# A nanobody interface on a Vibrio FRG domain-containing protein

The target is an FRG domain-containing protein from Vibrio, possibly just one domain of it: MDIEQKEFWAQVDEICYKASMLGSNMLFRGMANNAYELIPSIARGTNEGLGGDIESLERSMLSEFKRLTLPILTTEPTNDFEWLFLAQHYGLPTRLLDWTTNPMVALFFAVESEDDNDACLHIVKHMVTDDYSDYDYKTADISEEAKKNSYVLRVFKLQPEQGEVIFIRPKYTDSRYVNQKSIFSCPKNPFEPLKLDNHDVLEIKSKWKPFIRDRLKMMGISHSYIYPGLEGVAKEVRKHMYEPVQMGRHKIISSKVSM

The starting binder is a 117-residue nanobody: EVQLVESGGGLVQPGGSLRLSCAASGGSTDYLWMGWFRQAPGKEREFVAAIVKALGIKAYADSVKGRFTISADNSKNTAYLQMNSLKPEDTAVYYCAKAGKYERADWGQGTLVTVSS

A model of the two together, with the target as the first chain:
């Protein structure tokens, strides 16, 4: 292991130590390409975005998503944030970005793809709310003054104030959310990169990605852990067994490997 | 850089049909969504239709539901907008938009659709 990679692991160790001390207010996002900005998927396009009508696009897509998925859901989301979380999980473009309180999970996402590109780890200190599901705006008898002054009510409107980003802890109704320790950022303006006050970035060289993946697997953070079920198992076999052989990193020697 | 080229606009009578095409070049054929927006004289640009790669979702503005159909040919990196039962209110310059994973595409020149009796 070269000196630069040793220094990287020392920084990771320091970050993990700080995360253990600060708890859930330290948030991490891995980016597989360090040229990527913190822009939600619905706004990834021109810097001008889609003009003033992005809310119509977002609403229309979410409405159609609801129509198509409702017959096959075992548990129906109870409010618009939970619908957005589900949409994000299934890859719909949303104004959300995924974060985690586990720096090793974020590192997994930084190195899972784009092996020809340098990656990075975003590190943010920010308050996280989980008080978003207690308000049913359809049935609430809440005064206009309480609505105006309540942070909780603003979260349920899907629209933080201009220039604000809120971080939301979802109800963990799926083992994938639990294993990833998912936190979602929700900005008012999805066209601009998130602007965050307490924000550090740790660079990751592209050549380290395969070795980092192998170490994460030894720590129990693998495709099958992050993506439960048969799809996750298949991804794990591909990334740790097949692709190394295809790229000439490993030989097929499973009969020689002792656990 | 991704470049978007719209075509297929023109003059048509009310009740007529047109098919718009949007060819994307200079980038990945992959996309998160592709869609159409339009701008009538003196109005702001408004959403018309989008196709989202995830689950094949097609979304439409209420004003065009049932009359317009969006589709895509991923092998050609092209989106299409079939516009039927056209009304004078559909008169606008139609712009294509594409959102890739992290690719950027500027607005194209647009294609003018005029619906007049």

The site combines a helical face, including the target's L57, M61, E64 and F65, with loops around its R44 and P93. The nanobody's CDR2 lies against the helical face, while CDR1 and CDR3 reach the loops. Numbering is sequential along each chain, rather than following an antibody scheme.

All structures and outcomes here are computed, and none comes from measurement. Each variant mutates the current lead, initially the starting binder, and is compared with it.

## CDR2 at the helical face

The first variant is A50L+K58N. In CDR2, A50 grazes the target's L57 and K58 grazes its E64. The pair is predicted to weaken binding sharply, leaving no reliable pose, and is dropped. Leucine may need more room than alanine's position offers, though either mutation could be responsible.

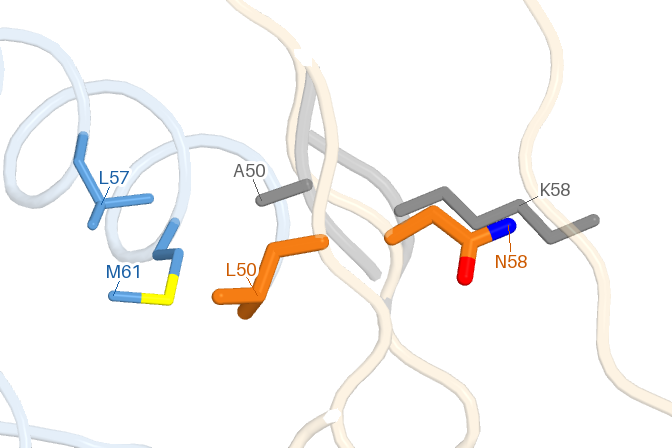
A50L+K58N near the target's L57 and M61, with old side chains gray, new ones orange and target residues blue. Here and below, any dashes link polar atoms that lie close in one sampled model; the text goes by what most predictions agree on, which may be fewer bonds.

## CDR3, CDR1 and the loop around R44

R104P+A105P alters CDR3, where R104 forms a salt bridge with the target's E37 and A105 brushes its G45 and T46. Computed binding goes far down, and the placement becomes uncertain. Consecutive prolines remove the charge and restrict the backbone, and either effect could disrupt the loop.

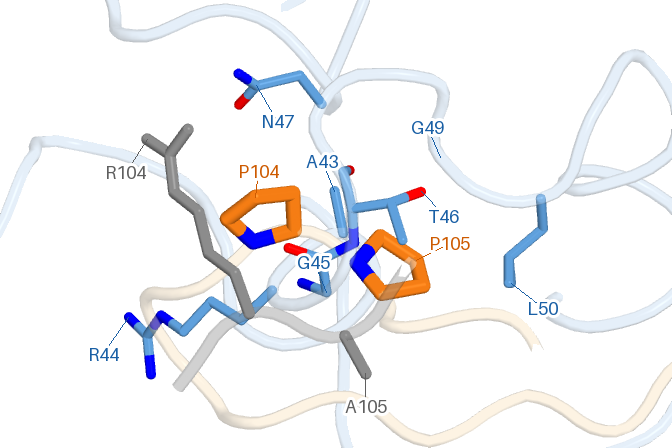
R104P+A105P overlaid on the lead's pose, beside target residues A43 to N47.

Y102F+R104Q changes the same salt-bridging arginine, along with the CDR3 tyrosine resting on the target's Y36. This variant badly underperforms in silico, with no dependable pose. Both R104 replacements give up the positive charge facing the target's E37, which suggests that it matters, although neither is tested alone.

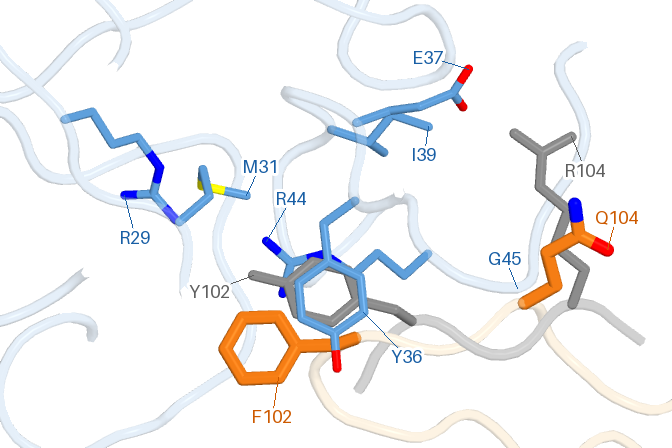
Y102F+R104Q with the target's Y36, E37 and R44.

G100T+Y102W also lies in CDR3: G100 skims the target's R44, and Y102 packs against its Y36. The combination is predicted to strengthen binding and becomes the current lead. W102 spreads across the target's M31, Y36 and R44 and hydrogen-bonds to Y36, while T100 touches the target only lightly. The binder's W33 and D106 gain backbone-mediated hydrogen bonds to the target's I42 and N47, respectively. The broader ring plausibly covers more surface, but threonine could also contribute by steadying the loop.

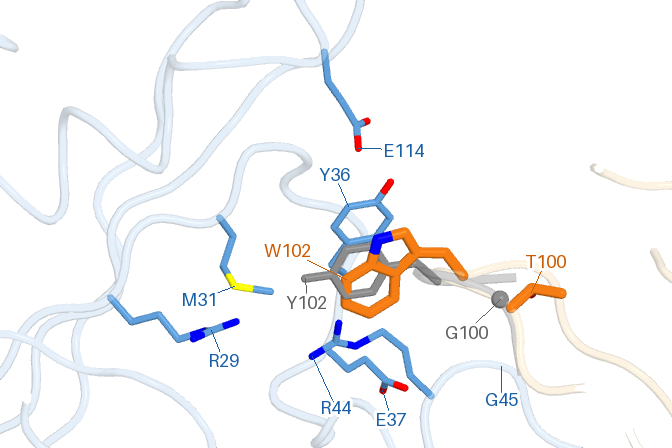
G100T+Y102W with the target's M31, Y36, R44 and G45.

L32Y+T100G replaces a CDR1 leucine lying on the target's S41 and reverts the threonine beside its R44 and G45. It is predicted to be harmful, so the lead stands. Y32 adds packing on the target's P93 and a hydrogen bond to R44, and G100 pairs with R44 backbone to backbone. However, the binder's W102 no longer packs on that arginine, and D106 loses its bond to the target's N47. A more flexible CDR3 may offset the new contacts.

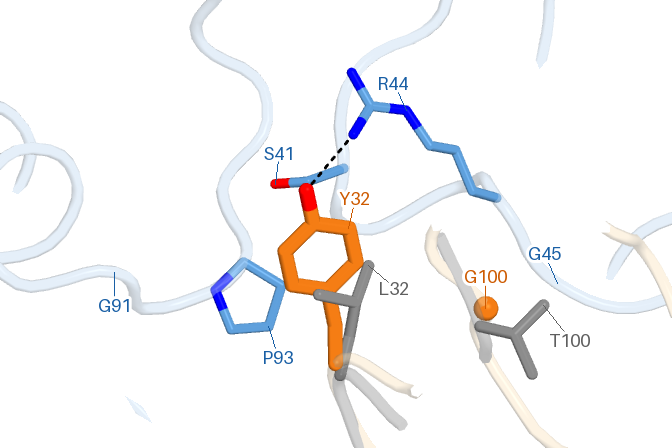
L32Y+T100G with the target's S41, R44, G45 and P93.

T100S+E103G trims CDR3 residues at the edge of contact, T100 near the target's R44 and G45, and E103 near G45. Computed binding falls steeply, and no trustworthy pose emerges. Such light contacts explain little; the loop may instead have become too mobile.

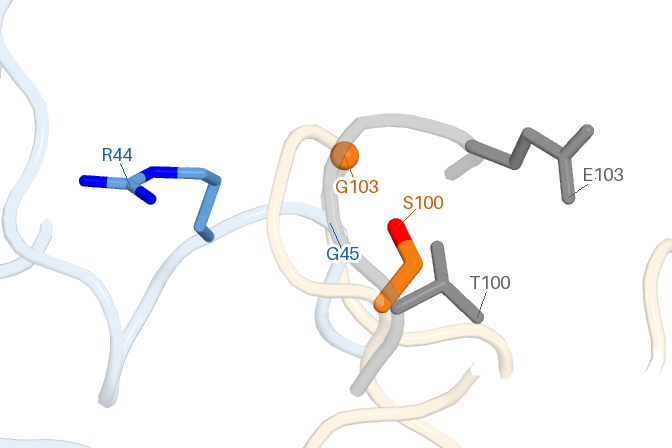
T100S+E103G overlaid on the lead's pose, near the target's R44 and G45.

In W33F+A105S, the outgoing CDR1 tryptophan packs on the target's L50, I54, L57 and P93 and hydrogen-bonds to its I42 backbone. The binder's A105 skims target residues G45 to E48. The variant underperforms in silico and is set aside. F33 packs on the target's I42, L57 and P93 but misses L50 and I54, and S105 only brushes G45. CDR3 gains contacts with the target's R44 and G45, yet W102 loses its hydrogen bond and CDR2 loosens on the target's L92. Phenylalanine's smaller ring, lacking an NH donor, is a likely contributor.

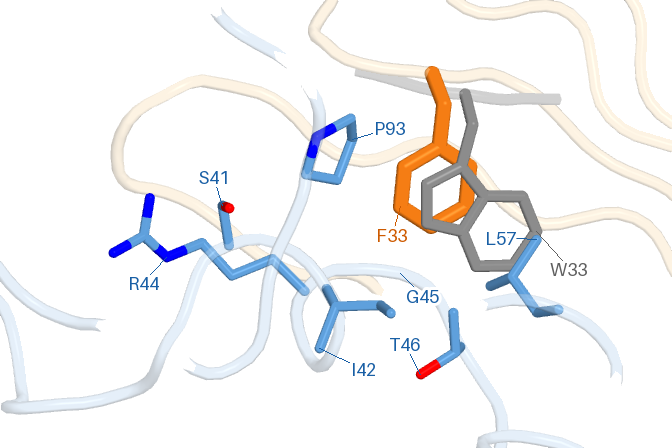
W33F with the target's I42, L57 and P93.

## CDR2's hydrophobic patch and the flanking loops

L32N+I57L changes the leucine on the target's S41 and a CDR2 isoleucine nestled among its M61, E64, F65 and L92. The pair is predicted to be strongly deleterious. N32 contacts the target's P93 instead of S41, and both the new leucine and the binder's L55 miss the target's L92. The binder's W33 also loses the target's I54, and W102 its hydrogen bond. Leucine branches differently from isoleucine, so a poorer fit may spread across the interface, though asparagine could share the blame.

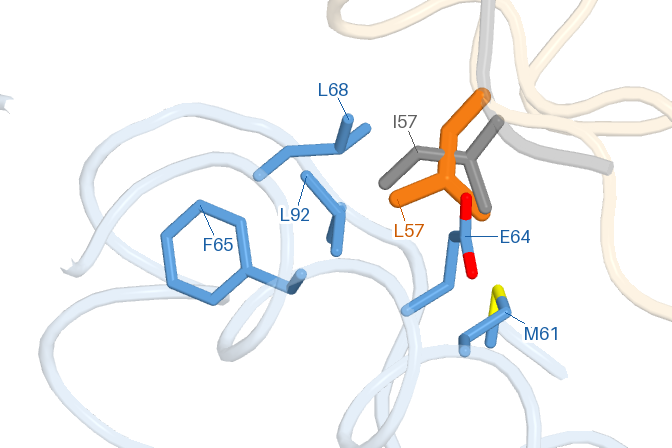
I57L among the target's M61, E64, F65 and L92.

Next is L55D+E103T. CDR2's L55 lies on the target's F65 and L92, while E103 grazes its G45. Binding is predicted to weaken greatly, with no settled pose. Placing aspartate against nonpolar side chains probably costs hydration without supplying a partner for the charge.

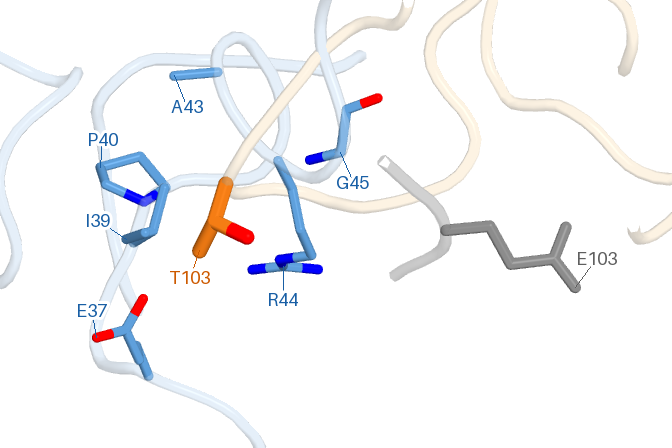
E103T overlaid on the lead's pose, near the target's E37, R44 and G45.

V52L+K101W enlarges a CDR2 valine packed on the target's M61 and P93, and a CDR3 lysine just reaching its R44 and E114. Computed binding drops a long way, and the model cannot place the binder reliably. Either bulkier residue might crowd the site.

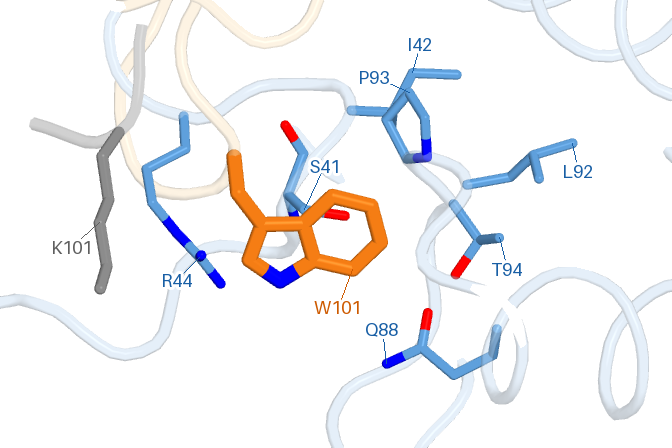
K101W overlaid on the lead's pose, near the target's S41, R44 and P93.

I57V+A99P shortens the isoleucine on the target's M61, E64, F65 and L92, and replaces a CDR3 alanine skimming target residues R44 to T46. It is predicted to be very harmful and yields no convincing pose. Valine may underfill the patch, consistent with a need for isoleucine's shape, while proline may distort CDR3.

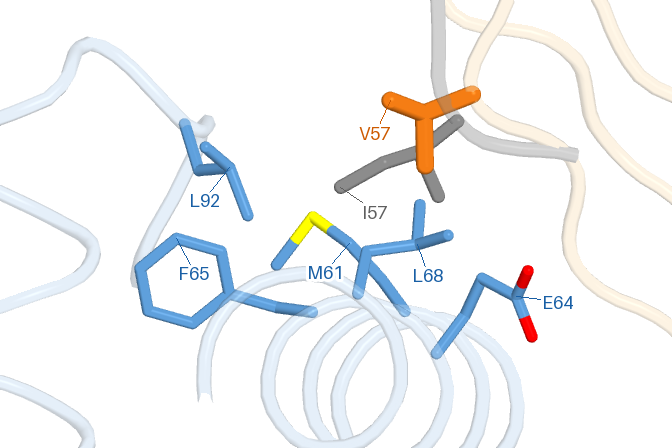
I57V overlaid on the lead's pose, among the target's M61, E64, F65 and L92.

With A59E+E103Y, the residues replaced are a CDR2 alanine against the target's S60 and M61 and the glutamate beside its G45. The variant heavily underperforms in silico, its pose unresolved. A glutamate at binder position 59 might be both cramped and repelled by the target's nearby E64.

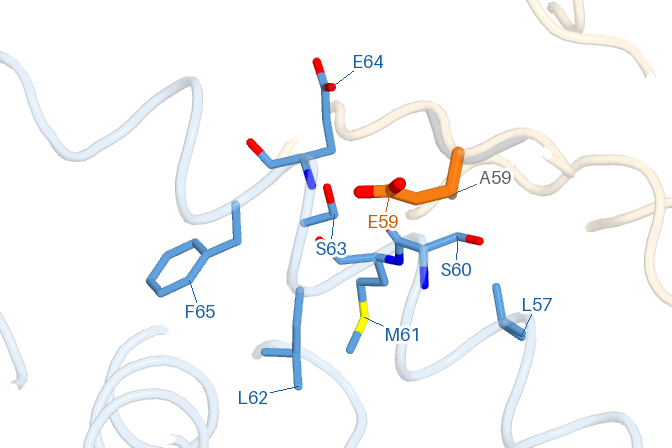
A59E overlaid on the lead's pose, near the target's S60, M61 and E64.

A50L+L55R revisits the alanine near the target's L57 and the leucine on its F65 and L92. Computed binding goes down sharply, without a credible pose. Like aspartate, arginine probably suits this nonpolar surface poorly, but A50L also appears in an earlier losing pair and could itself be the cause.

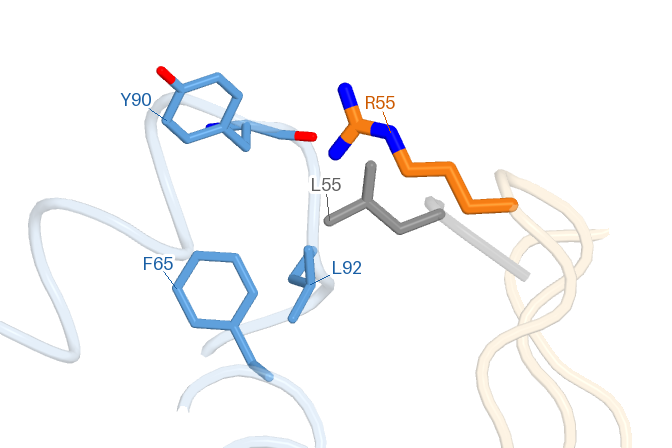
L55R overlaid on the lead's pose, near the target's F65, Y90 and L92.

## The rim of the interface

A99R+E103L changes CDR3's light contacts, A99 with target residues R44 to T46 and E103 with G45. It is predicted to be highly deleterious, and the binder's position is uncertain. The new arginine could crowd the loop or repel the target's R44. Every variant that replaces E103 fares badly, perhaps because it supports CDR3's shape.

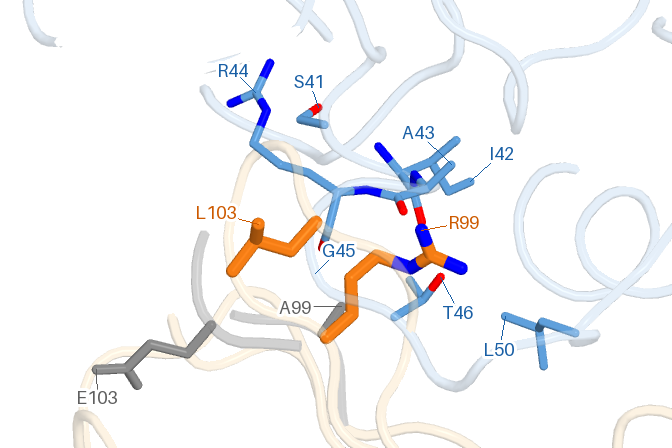
A99R+E103L overlaid on the lead's pose, beside the target's R44, G45 and T46.

L55V+A105L shrinks the leucine on the target's F65 and L92 and enlarges the alanine along target residues G45 to E48. Predicted binding is far weaker, and no firm pose results. Valine may fall short of the patch, or leucine may push CDR3 off the target's backbone.

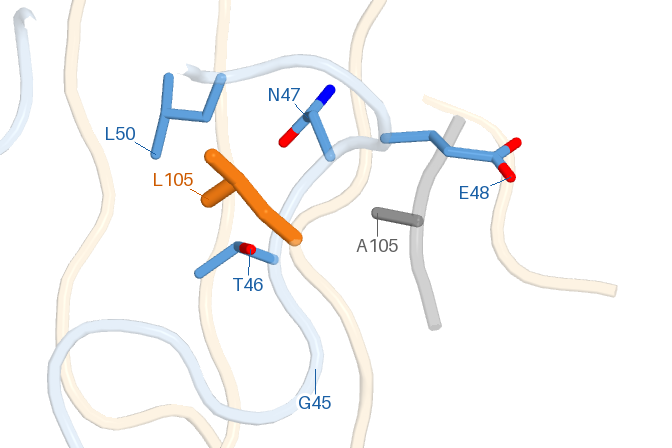
A105L overlaid on the lead's pose, beside target residues G45 to E48.

L32Y+A54Q replaces the leucine on the target's S41 and a CDR2 alanine on its L92. The pair is predicted to be beneficial and is carried forward. Y32 packs on the target's S41, R44 and P93 and hydrogen-bonds to R44. Q54 lies on the target's G91 and L92 and hydrogen-bonds to its Y90 backbone. The binder's L55 loses the target's L92, and the backbone bond to the target's N47 passes from D106 to C96. Both new side chains pair packing with a polar contact, which may explain the gain. Because L32Y underperforms alongside T100G, its partners evidently matter, and neither mutation earns sole credit.

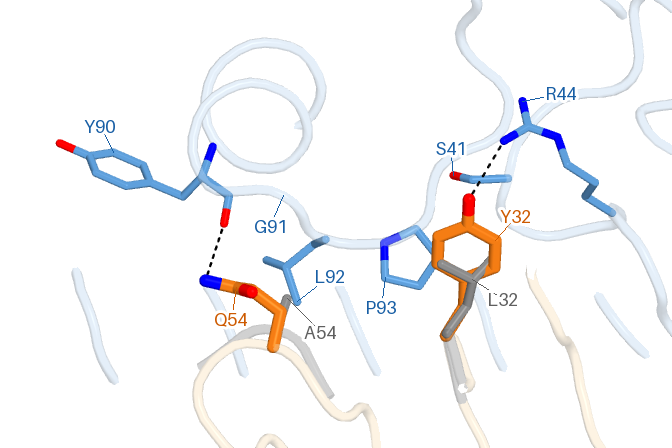
L32Y+A54Q with the target's S41, R44, Y90, L92 and P93.

## What this target wants

The best design carries L32Y+A54Q+G100T+Y102W and far outperforms the start in silico, with moderate confidence in its modelled interface: EVQLVESGGGLVQPGGSLRLSCAASGGSTDYYWMGWFRQAPGKEREFVAAIVKQLGIKAYADSVKGRFTISADNSKNTAYLQMNSLKPEDTAVYYCAKATKWERADWGQGTLVTVSS

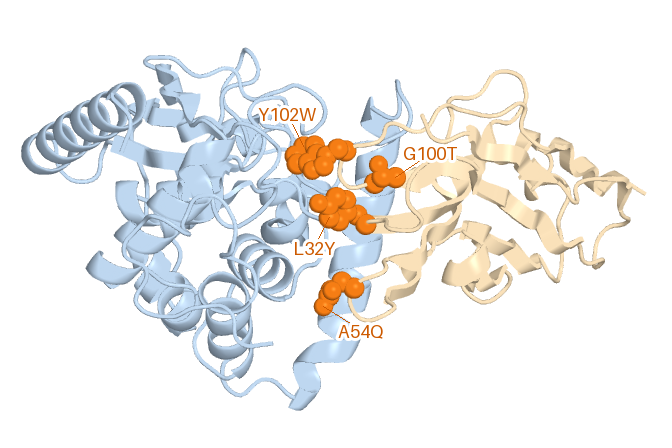
The final complex, target pale blue and binder pale orange, with side chains that differ from the start as orange spheres.

Since every variant pairs mutations, preferences at single positions remain inferences. On the helical face and neighboring L92 and P93, the predictions favor closely fitted nonpolar binder residues: W33, V52, L55 and I57, with small alanines at 50 and 59. Along the target's loops, they favor side chains that both pack and hydrogen-bond: Y32 at the target's R44, W102 at its Y36 and Q54 at its Y90 backbone. Keeping T100, E103 and R104 in CDR3 is also favored.

The predictions argue against charge at binder positions 55 and 59, extra bulk at 50, 52, 99, 101 and 105, and new prolines or glycines in CDR3. Even conservative swaps at 33 and 57 appear risky.